Substitutions in an antibody Fv designed against a DUF1824 family protein

The target is a DUF1824 family protein: MTLTKDIATATESDQCPSDVNNFTTTIKRVLELLELEEEDDYGILKPTEYAFQTAMQLVLEAYEIMGNRFPRGSTCTDEQGGISITWQSKQPKRAVILFCPCSPEKPAYIYRDTQDDHGSEDVIFSSTLAGALAAFSSA

The starting Fv, numbered sequentially along each chain, is: VH: EVQLQQSGAELVKAGASVKLSCPASGLLFLVNIIHWVKQRPEQGLEWIGRIAPLLGTTKFDPKFQGKATITADTSSNTAYLQLSSLTSEDTAVYYCARGIVGPLEYWGQGTTLTVSS VL: DIQMTQSSSSFSVSLGDRVTITCKATEDVTYALAWYQQKPGSAPRLLISGATNLFTGVPSRFSGSGSGKDYTLSITSLQTEDVATYYCQQSYSDILTFGGGTKLEIK

Modelled complex:
């Protein structure tokens, strides 16, 4: 995983959000990346406009499909201005990672590791993300 | 869909304050970022600042710090721009616009503010 | 603080012309560049995002190009409704800035 500036140093002080909705928490985490400094000595910290808009659009559209079944994701940045969002559980062990690249040269894609199903897949449609995230609804 | 319906024209005395409103329509006010843009008569566009309603955080052009305050009311899906200590330099059209980090995709119709002496 | 310069404040143009409007940034804005059209009495309208991406509903005679500090809006086969003022805007910085505008006028 790429290095992130962890705005969640205030994680224990999550007192202003209106609820514990998994979608709202995930969106908040993506939006908090806007508050990062543009770069440090190691590279780009703040996501590019393309990565940010891609992540926001895919998450929003997946939520429109899934509703209250949308699971809580956590965010990371990479050194090139991309965003990744990770959903995971331990019982059963599952992970889905959405990668939103820094520029349109490559499509967004997901990596899945759910039971006997693992691999990667381009996200041409938001239903691809929603389909992958359905694995978490029984958790 | 998000719709930006700005308040009507304002005529206000110099030295006073004014609060302009930008009610948004649509389900997803919380996921939008609302920007405010100033345009003086016969002049170009100046970005004032923006608010991320879900976070409650704002950013401003330094030229407007101390002049402008941006707030959002999530229960009414409305963003506000408050301008203080009005002078004739504040006479302008004020637009609200929706964008995230980059392009301002949807614009309100603008509110004309006239500051009289 | 990134400054945006549009070198021409106005052009006199004829219907059917190909028009090119330029925009120069003081720093590399890495395609974080938008173009807007504004007609008198109306709000601006987004034309191009990400330097090259045509926004929904915008006619295909509009196009954007450029990289680094130098960006261009092109209009082919100019129509009557294209008479307007055009602004560029960078979003690479947290502080968004607009160019001064380029007004198109019919000869």
């Amino acid at each position: 995983m790429t290095l992130t500036k962890d705005i969640a140093t205030a994680t224990e002080s999550d007192q202003c959000p209106s609820d514990v909705n998994n979608f709202t928490t995930t969106i908040k985490r993506v939006l908090e990346l806007l508050e990062l400094e543009e770069e440090d000595d190691y590279g780009i910290l703040k996501p590019t406009e393309y990565a940010f808009q891609t992540a926001m659009q895919l998450v929003l559209e997946a939520y429109e499909i899934m509703g209250n079944r949308f699971p809580r994701g956590s965010t990371c940045t990479d050194e090139q201005g991309g965003i990744s969002i990770t959903w995971q559980s331990k019982q059963p062990k599952r992970a889905v990672i959405l990668f939103c690249p820094c520029s349109p040269e490559k499509p967004a894609y997901i990596y899945r590791d759910t039971q006997d199903d693992h691999g990667s897949e381009d996200v041409i449609f938001s239903s691809t993300l929603a389909g992958a995230l359905a694995a978490f609804s029984s958790a | 869909e998000v719709q930006l319906q700005q308040s009507g024209a304002e005529l206000v005395k110099a030295g006073a304050s004014v609060k302009l409103s930008c009610p948004a329509s649509g389900l997803l006010f919380l996921v939008n970022i609302i920007h405010w843009v100033k345009q003086r008569p016969e002049q170009g566009l100046e970005w004032i600042g923006r608010i991320a309603p879900l976070l409650g955080t704002t950013k401003f052009d330094p030229k407007f710090q101390g002049k402008a305050t941006i707030t959002a009311d999530t229960s009414s899906n409305t963003a506000y721009l408050q301008l203080s200590s009005l002078t004739s330099e504040d006479t302008a059209v004020y637009y609200c616009a929706r964008g995230i980090v980059g392009p301002l995709e949807y614009w309100g119709q603008g509110t004309t503010l006239t500051v009289s002496s | 603080d990134i400054q945006m310069t549009q070198s021409s404040s106005s052009f006199s143009v004829s219907l059917g012309d190909r028009v090119t409007i330029t925009c120069k940034a003081t720093e590399d804005v890495t395609y974080a560049l938008a173009w807007y059209q504004q007609k008198p009495g109306s709000a601006p309208r987004l034309l191009i995002s990400g330097a090259t991406n045509l926004f929904t509903g915008v006619p295909s005679r509009f196009s954007g190009s450029g990289s680094g500090k130098d960006y261009t809006l092109s209009i082919t086969s100019l129509q009557t409704e294209d008479v307007a003022t055009y602004y560029c805007q960078q979003s690479y910085s947290d502080i968004l800035t607009f160019g001064g505008g380029t007004k198109l006028e019919i000869k």

All structures and binding effects described here are predicted by computation, not measured.

What happens when the starting design, the first parent sequence, receives heavy-chain Ile100Tyr in CDR-H3? The substitution is predicted to be harmful. Isoleucine rests against target Phe52 and Met56, whereas tyrosine keeps Met56 but trades Phe52 for Gln53. Elsewhere, heavy-chain Ile33 gains target Leu31 and heavy-chain Pro103 gains target Gln53, but the salt bridge from heavy-chain Arg50 to target Glu35 breaks. Making room for the ring may cost more than the new contacts return.

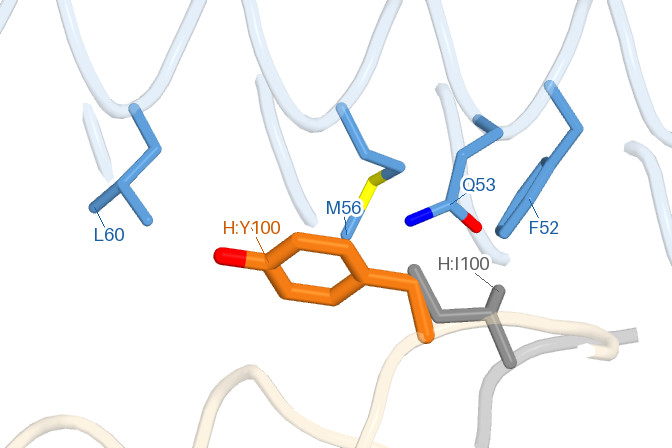
Heavy-chain Ile100Tyr, with the old side chain in gray, the new one in orange, and target Phe52, Gln53, Met56 and Leu60 in blue. The close-ups each come from a single predicted structure, whose polar contacts are dashed; a bond that most other predictions lack is treated as absent in the text.

How does a mutant with heavy-chain Arg50Leu, heavy-chain Pro103Leu and light-chain Ser93Tyr fare? This combination is predicted to be very harmful. In the parent sequence, Arg50 pairs with target Glu35, Pro103 lies against target Glu49, and Ser93 grazes target Glu38. The mutant cannot be placed reliably on the target. Losing a charge pair or loosening CDR-H3 could be responsible, but the three effects cannot be separated.

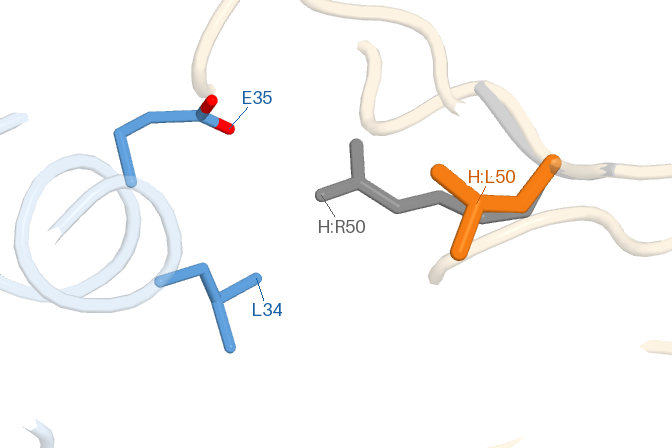
Heavy-chain Arg50Leu, overlaid on the earlier pose, beside target Leu34 and Glu35.

What does heavy-chain Ile33Trp do in CDR-H1? It is predicted to be strongly harmful. Isoleucine only brushes target Leu31 and Leu34, and with tryptophan no dependable complex emerges. Light contact need not mean spare room, and the indole is probably too large here.

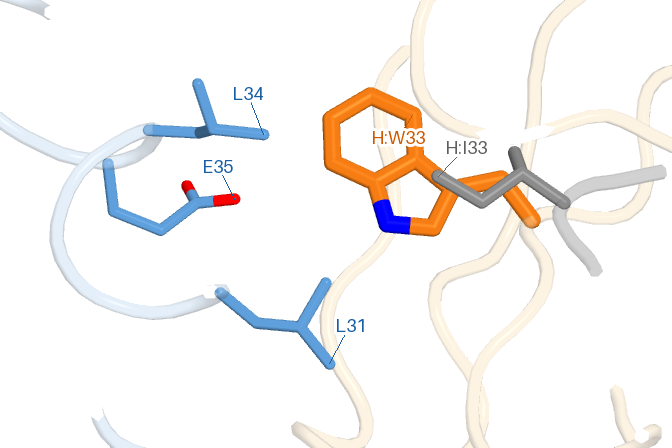
Heavy-chain Ile33Trp near target Leu31, Leu34 and Glu35.

What follows from heavy-chain Ile100Leu? The change is predicted to be helpful, and this mutant becomes the parent sequence. Where isoleucine meets target Phe52 and Met56, leucine lies along Gln53, Met56 and Gln57 of the same helix. Moving the branch one carbon outward preserves size and hydrophobicity, so the gain likely comes from shape.

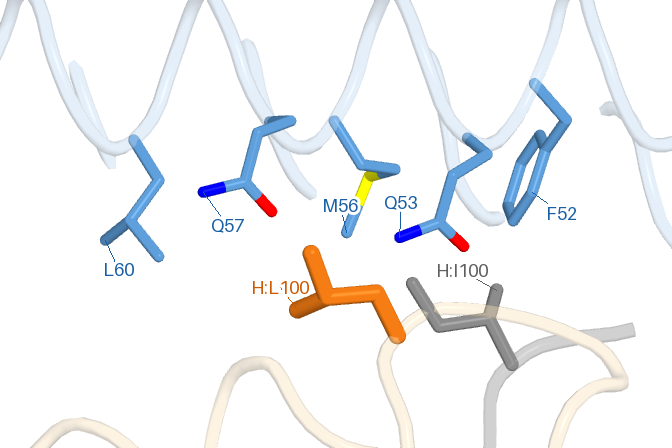
Heavy-chain Ile100Leu with target Phe52, Gln53, Met56, Gln57 and Leu60.

How does CDR-H2 respond to heavy-chain Leu54Glu? A severely harmful effect is predicted. Leucine nestles among target Thr24, Ile27, Lys28 and Leu31, while the glutamate mutant has no trustworthy binding geometry. Despite the nearby lysine, this patch is largely nonpolar, and burying a carboxylate there is probably costly.

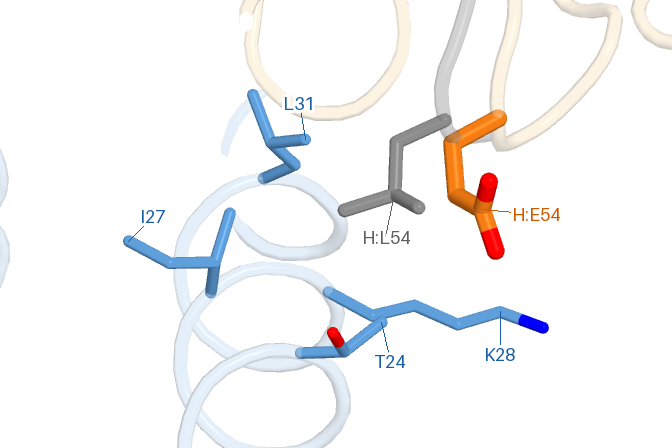
Heavy-chain Leu54Glu facing target Thr24, Ile27, Lys28 and Leu31.

What about heavy-chain Pro103Glu in CDR-H3? It too is predicted to be very harmful. Proline sits against target Glu49, and without it the Fv's placement becomes uncertain. Repulsion between two glutamates is a plausible cause, as is the loss of proline's restraint on the loop.

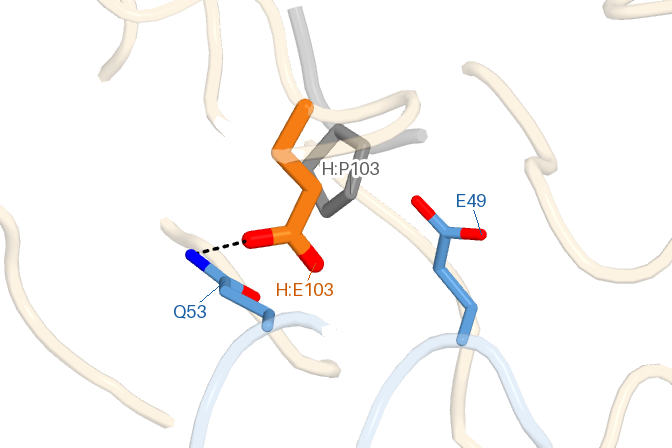
Heavy-chain Pro103Glu next to target Glu49 and Gln53.

What results from combining heavy-chain Thr57Ser, heavy-chain Val101Ile and light-chain Tyr31Arg? Together they are predicted to be harmful. Ser57 preserves the hydrogen bond to target Glu35. Ile101 keeps target Phe52, adds Leu34, and replaces packing against Gln53 with a backbone hydrogen bond. Arg31 gives up tyrosine's faint touch on target Glu49. Meanwhile, heavy-chain Pro103 leaves target Glu49, and heavy-chain Glu105 loses its hydrogen bond to target Gln53. These losses may outweigh the gains, though no single substitution can be blamed.

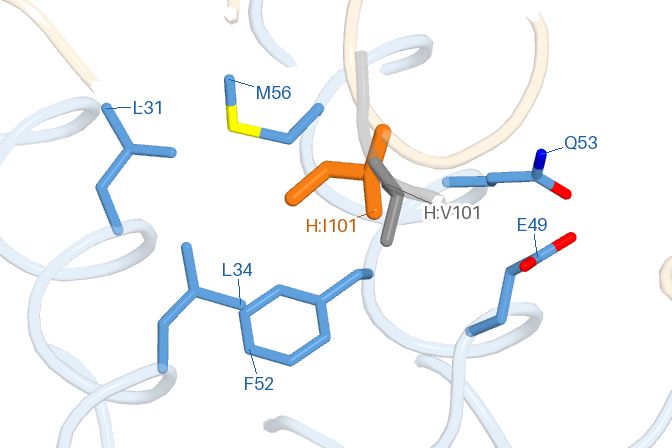
Heavy-chain Val101Ile among target Leu31, Leu34, Glu49, Phe52, Gln53 and Met56.

How does heavy-chain Leu54Phe compare with the parent sequence? The substitution is predicted to be highly harmful. Phenylalanine retains target Thr24 and Lys28 but loses Ile27 and Leu31, and a new contact between light-chain Tyr31 and target Pro104 does not compensate. Hydrophobicity alone seems insufficient, since a flat ring misses the aliphatic residues that branched leucine reaches.

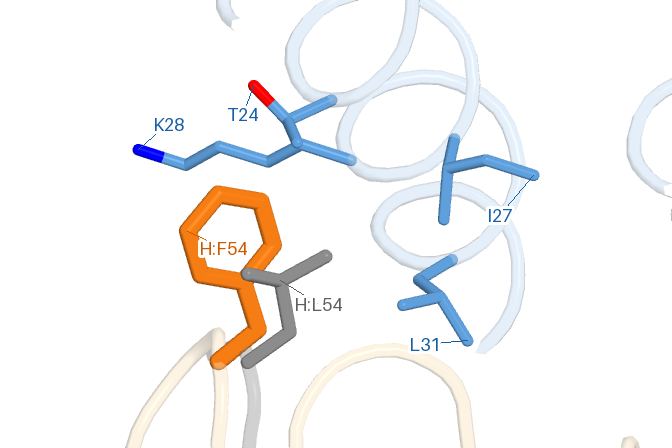
Heavy-chain Leu54Phe beside target Thr24, Ile27, Lys28 and Leu31.

What is the effect of heavy-chain Leu100Asn? It is predicted to be severely harmful. Leucine's contacts with target Gln53, Met56 and Gln57 give way to a complex too uncertain to interpret. Asparagine roughly resembles leucine in shape, which suggests that the trouble is its polar amide beside the target's methionine.

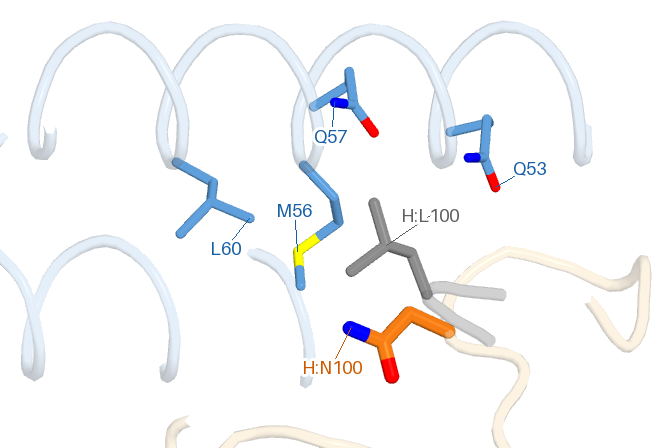
Heavy-chain Leu100Asn, overlaid on the earlier pose, with target Gln53, Met56, Gln57 and Leu60.

What comes of light-chain Tyr31Phe in CDR-L1? This one is predicted to be harmless, with no clear gain, so the parent sequence stays. Tyrosine just skims target Glu49, and phenylalanine makes no lasting contact. The hydroxyl apparently contributes little.

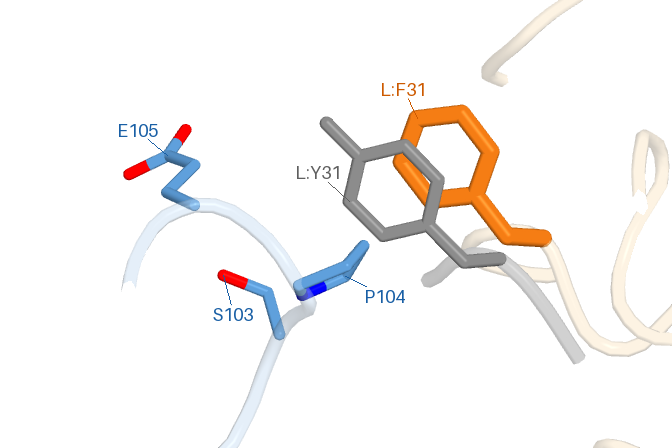
Light-chain Tyr31Phe near target Ser103, Pro104 and Glu105.

And if light-chain Tyr31Phe comes with light-chain Thr30Tyr and heavy-chain Leu100Met? The set is predicted to be harmless but no better, and it is not kept. Neither new light-chain residue holds the target steadily, while methionine keeps target Met56 and Gln57 and drops Gln53. The Fv shifts, and heavy-chain Val101 gains target Leu34 and exchanges its packing against Gln53 for a backbone hydrogen bond. Heavy-chain Pro103 and Glu105 lose target Glu49 and Gln53, respectively. Flexible, nonpolar methionine seems a tolerable stand-in for leucine, at least in this company.

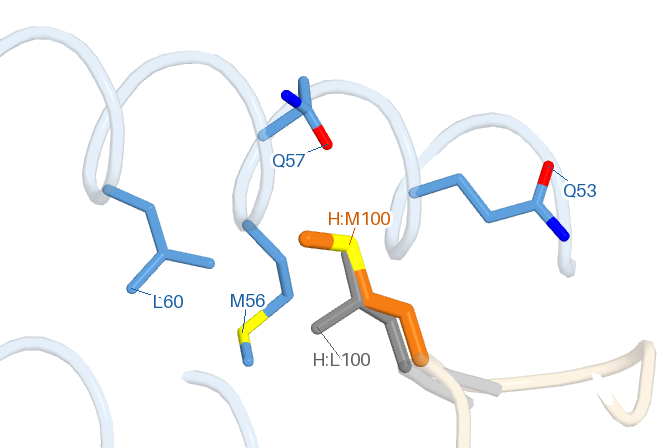
Heavy-chain Leu100Met, with the old binder overlaid on the new pose, beside target Gln53, Met56, Gln57 and Leu60.

How do heavy-chain Leu54Gln, light-chain Ser91Thr and light-chain Asp94Thr act together? They are predicted to be very harmful. In the parent sequence, Leu54 covers the patch around target Ile27, Ser91 hydrogen-bonds to target Glu49, and Asp94 forms a salt bridge with target Lys46. No credible arrangement is found for the mutant. A polar residue at heavy-chain position 54 is suspect, given the glutamate result, but either light-chain change could also matter.

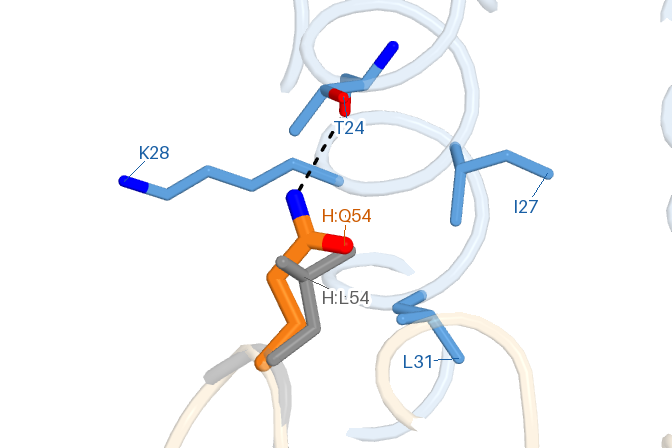
Heavy-chain Leu54Gln with target Thr24, Ile27, Lys28 and Leu31.

What do heavy-chain Ile34Ala, Ala52Ile and Thr57Ser produce? The trio is predicted to be helpful, and all three enter the parent sequence. Position 34 has no stable target contact before or after. Ile52 reaches target Leu31, which alanine does not, and Ser57 maintains the hydrogen bond to target Glu35. Heavy-chain Val31 also gains target Leu60. The added nonpolar packing is a reasonable explanation, although none of these substitutions is tested alone.

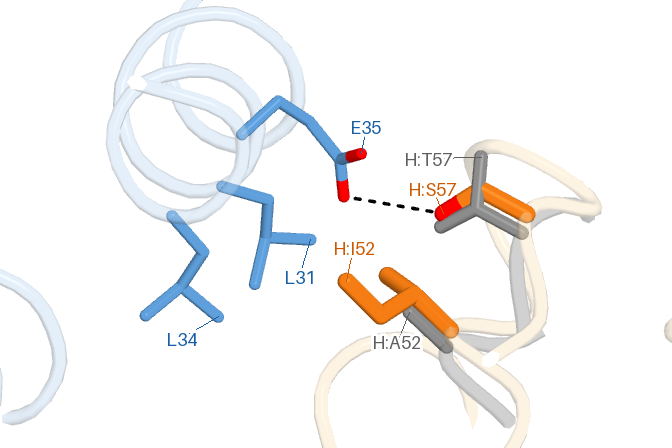
Heavy-chain Ala52Ile and Thr57Ser beside target Leu31, Leu34 and Glu35.

Where do heavy-chain Leu28Phe, heavy-chain Ile33Phe and light-chain Tyr31Asn lead? The predicted effect is strongly harmful. Position 28 swaps a glancing contact with target Leu60 for one with Ala8, and Asn31 loses tyrosine's slight touch on target Glu49. Phe33 presses against target Leu31, Leu34 and Phe52, where isoleucine merely grazes Leu34. However, the Fv moves, and heavy-chain Leu54, Leu100 and Pro103 lose target Ile27, Gln57 and Glu49, respectively. Added bulk may be prying established contacts apart.

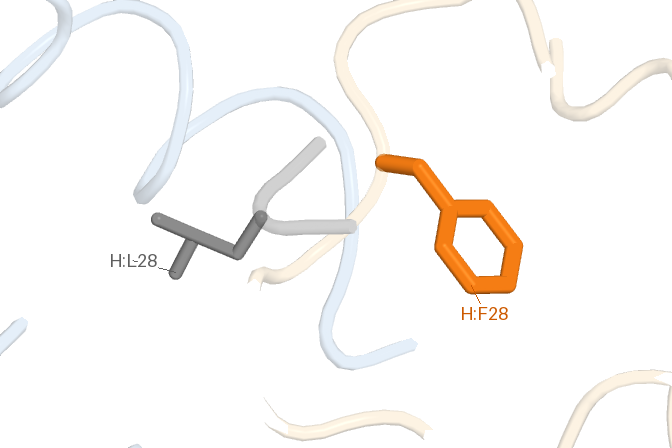
Heavy-chain Leu28Phe, with the old binder overlaid on the new pose and no target residue near enough to draw.

What does heavy-chain Asn32Tyr bring to CDR-H1? It is predicted to be helpful and is carried forward. Asparagine has no persistent partner on the target, whereas tyrosine rests on target Leu60. The longer aromatic side chain probably covers nonpolar surface that the small amide cannot.

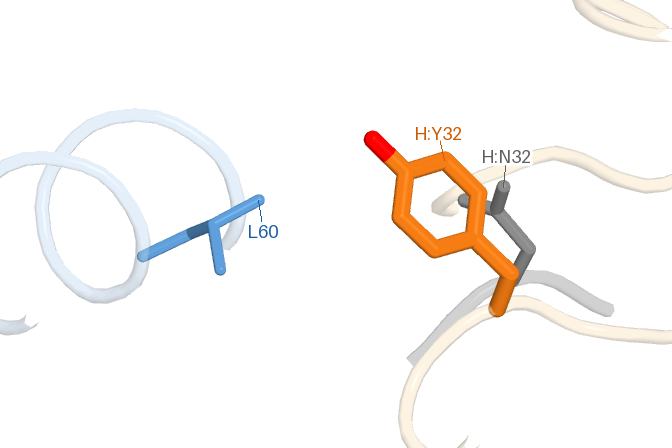
Heavy-chain Asn32Tyr with target Leu60.

How does heavy-chain Leu100Asp turn out? It is predicted to be very harmful. Leucine by now lies against target Met56, Gln57 and Leu60, while aspartate only skims Phe52, Gln53 and Met56. Heavy-chain Val101 trades target Gln53 for Leu34, and heavy-chain Pro103 loses target Glu49. As with asparagine, a polar group seems ill suited to this site, and a charge is expensive to remove from water.

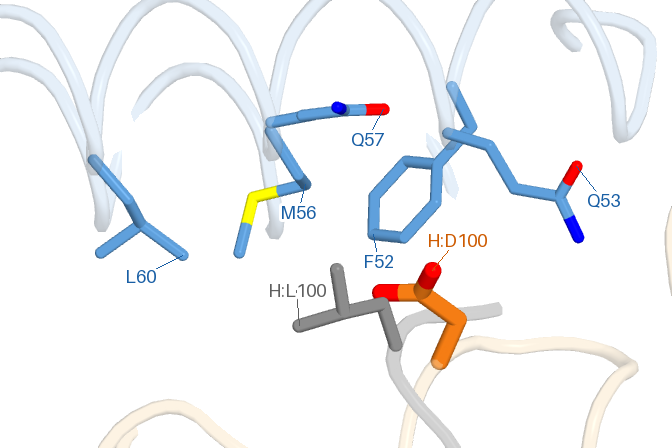
Heavy-chain Leu100Asp with target Phe52, Gln53, Met56, Gln57 and Leu60.

The best design carries heavy-chain Asn32Tyr, Ile34Ala, Ala52Ile, Thr57Ser and Ile100Leu, with the light chain unchanged. It is predicted to be far better than the start, with moderate confidence in the modelled interface.

Its sequence is: VH: EVQLQQSGAELVKAGASVKLSCPASGLLFLVYIAHWVKQRPEQGLEWIGRIIPLLGSTKFDPKFQGKATITADTSSNTAYLQLSSLTSEDTAVYYCARGLVGPLEYWGQGTTLTVSS VL: DIQMTQSSSSFSVSLGDRVTITCKATEDVTYALAWYQQKPGSAPRLLISGATNLFTGVPSRFSGSGSGKDYTLSITSLQTEDVATYYCQQSYSDILTFGGGTKLEIK

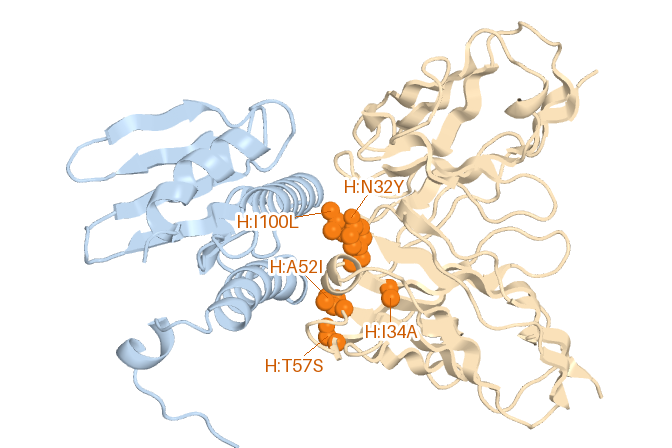
The whole final complex, with the target in pale blue, the binder in pale orange, and side chains that differ from the start as orange spheres.

Against this target, the predictions favor well-fitted nonpolar side chains on two helical patches. Heavy-chain Ile52, Leu54 and Leu55 gather around target Leu31, with leucine preferred at position 54. Heavy-chain Leu28, Tyr32, Leu100 and Val101 cover the stretch from target Phe52 to Glu64, and heavy-chain Val31 spans both patches. Heavy-chain position 100 favors leucine, or possibly methionine, and position 32 benefits from a tyrosine that reaches target Leu60.

Around this core, the favored design keeps hydroxyls at heavy-chain Ser57 for target Glu35 and light-chain Ser91 for target Glu49, heavy-chain Pro103 against the same Glu49, and acidic light-chain Asp94 for target Lys46. The predictions argue against polar, acidic or aromatic residues at heavy-chain positions 54 and 100, tryptophan at heavy-chain 33, glutamate at heavy-chain 103, and new contacts that come at the expense of established ones.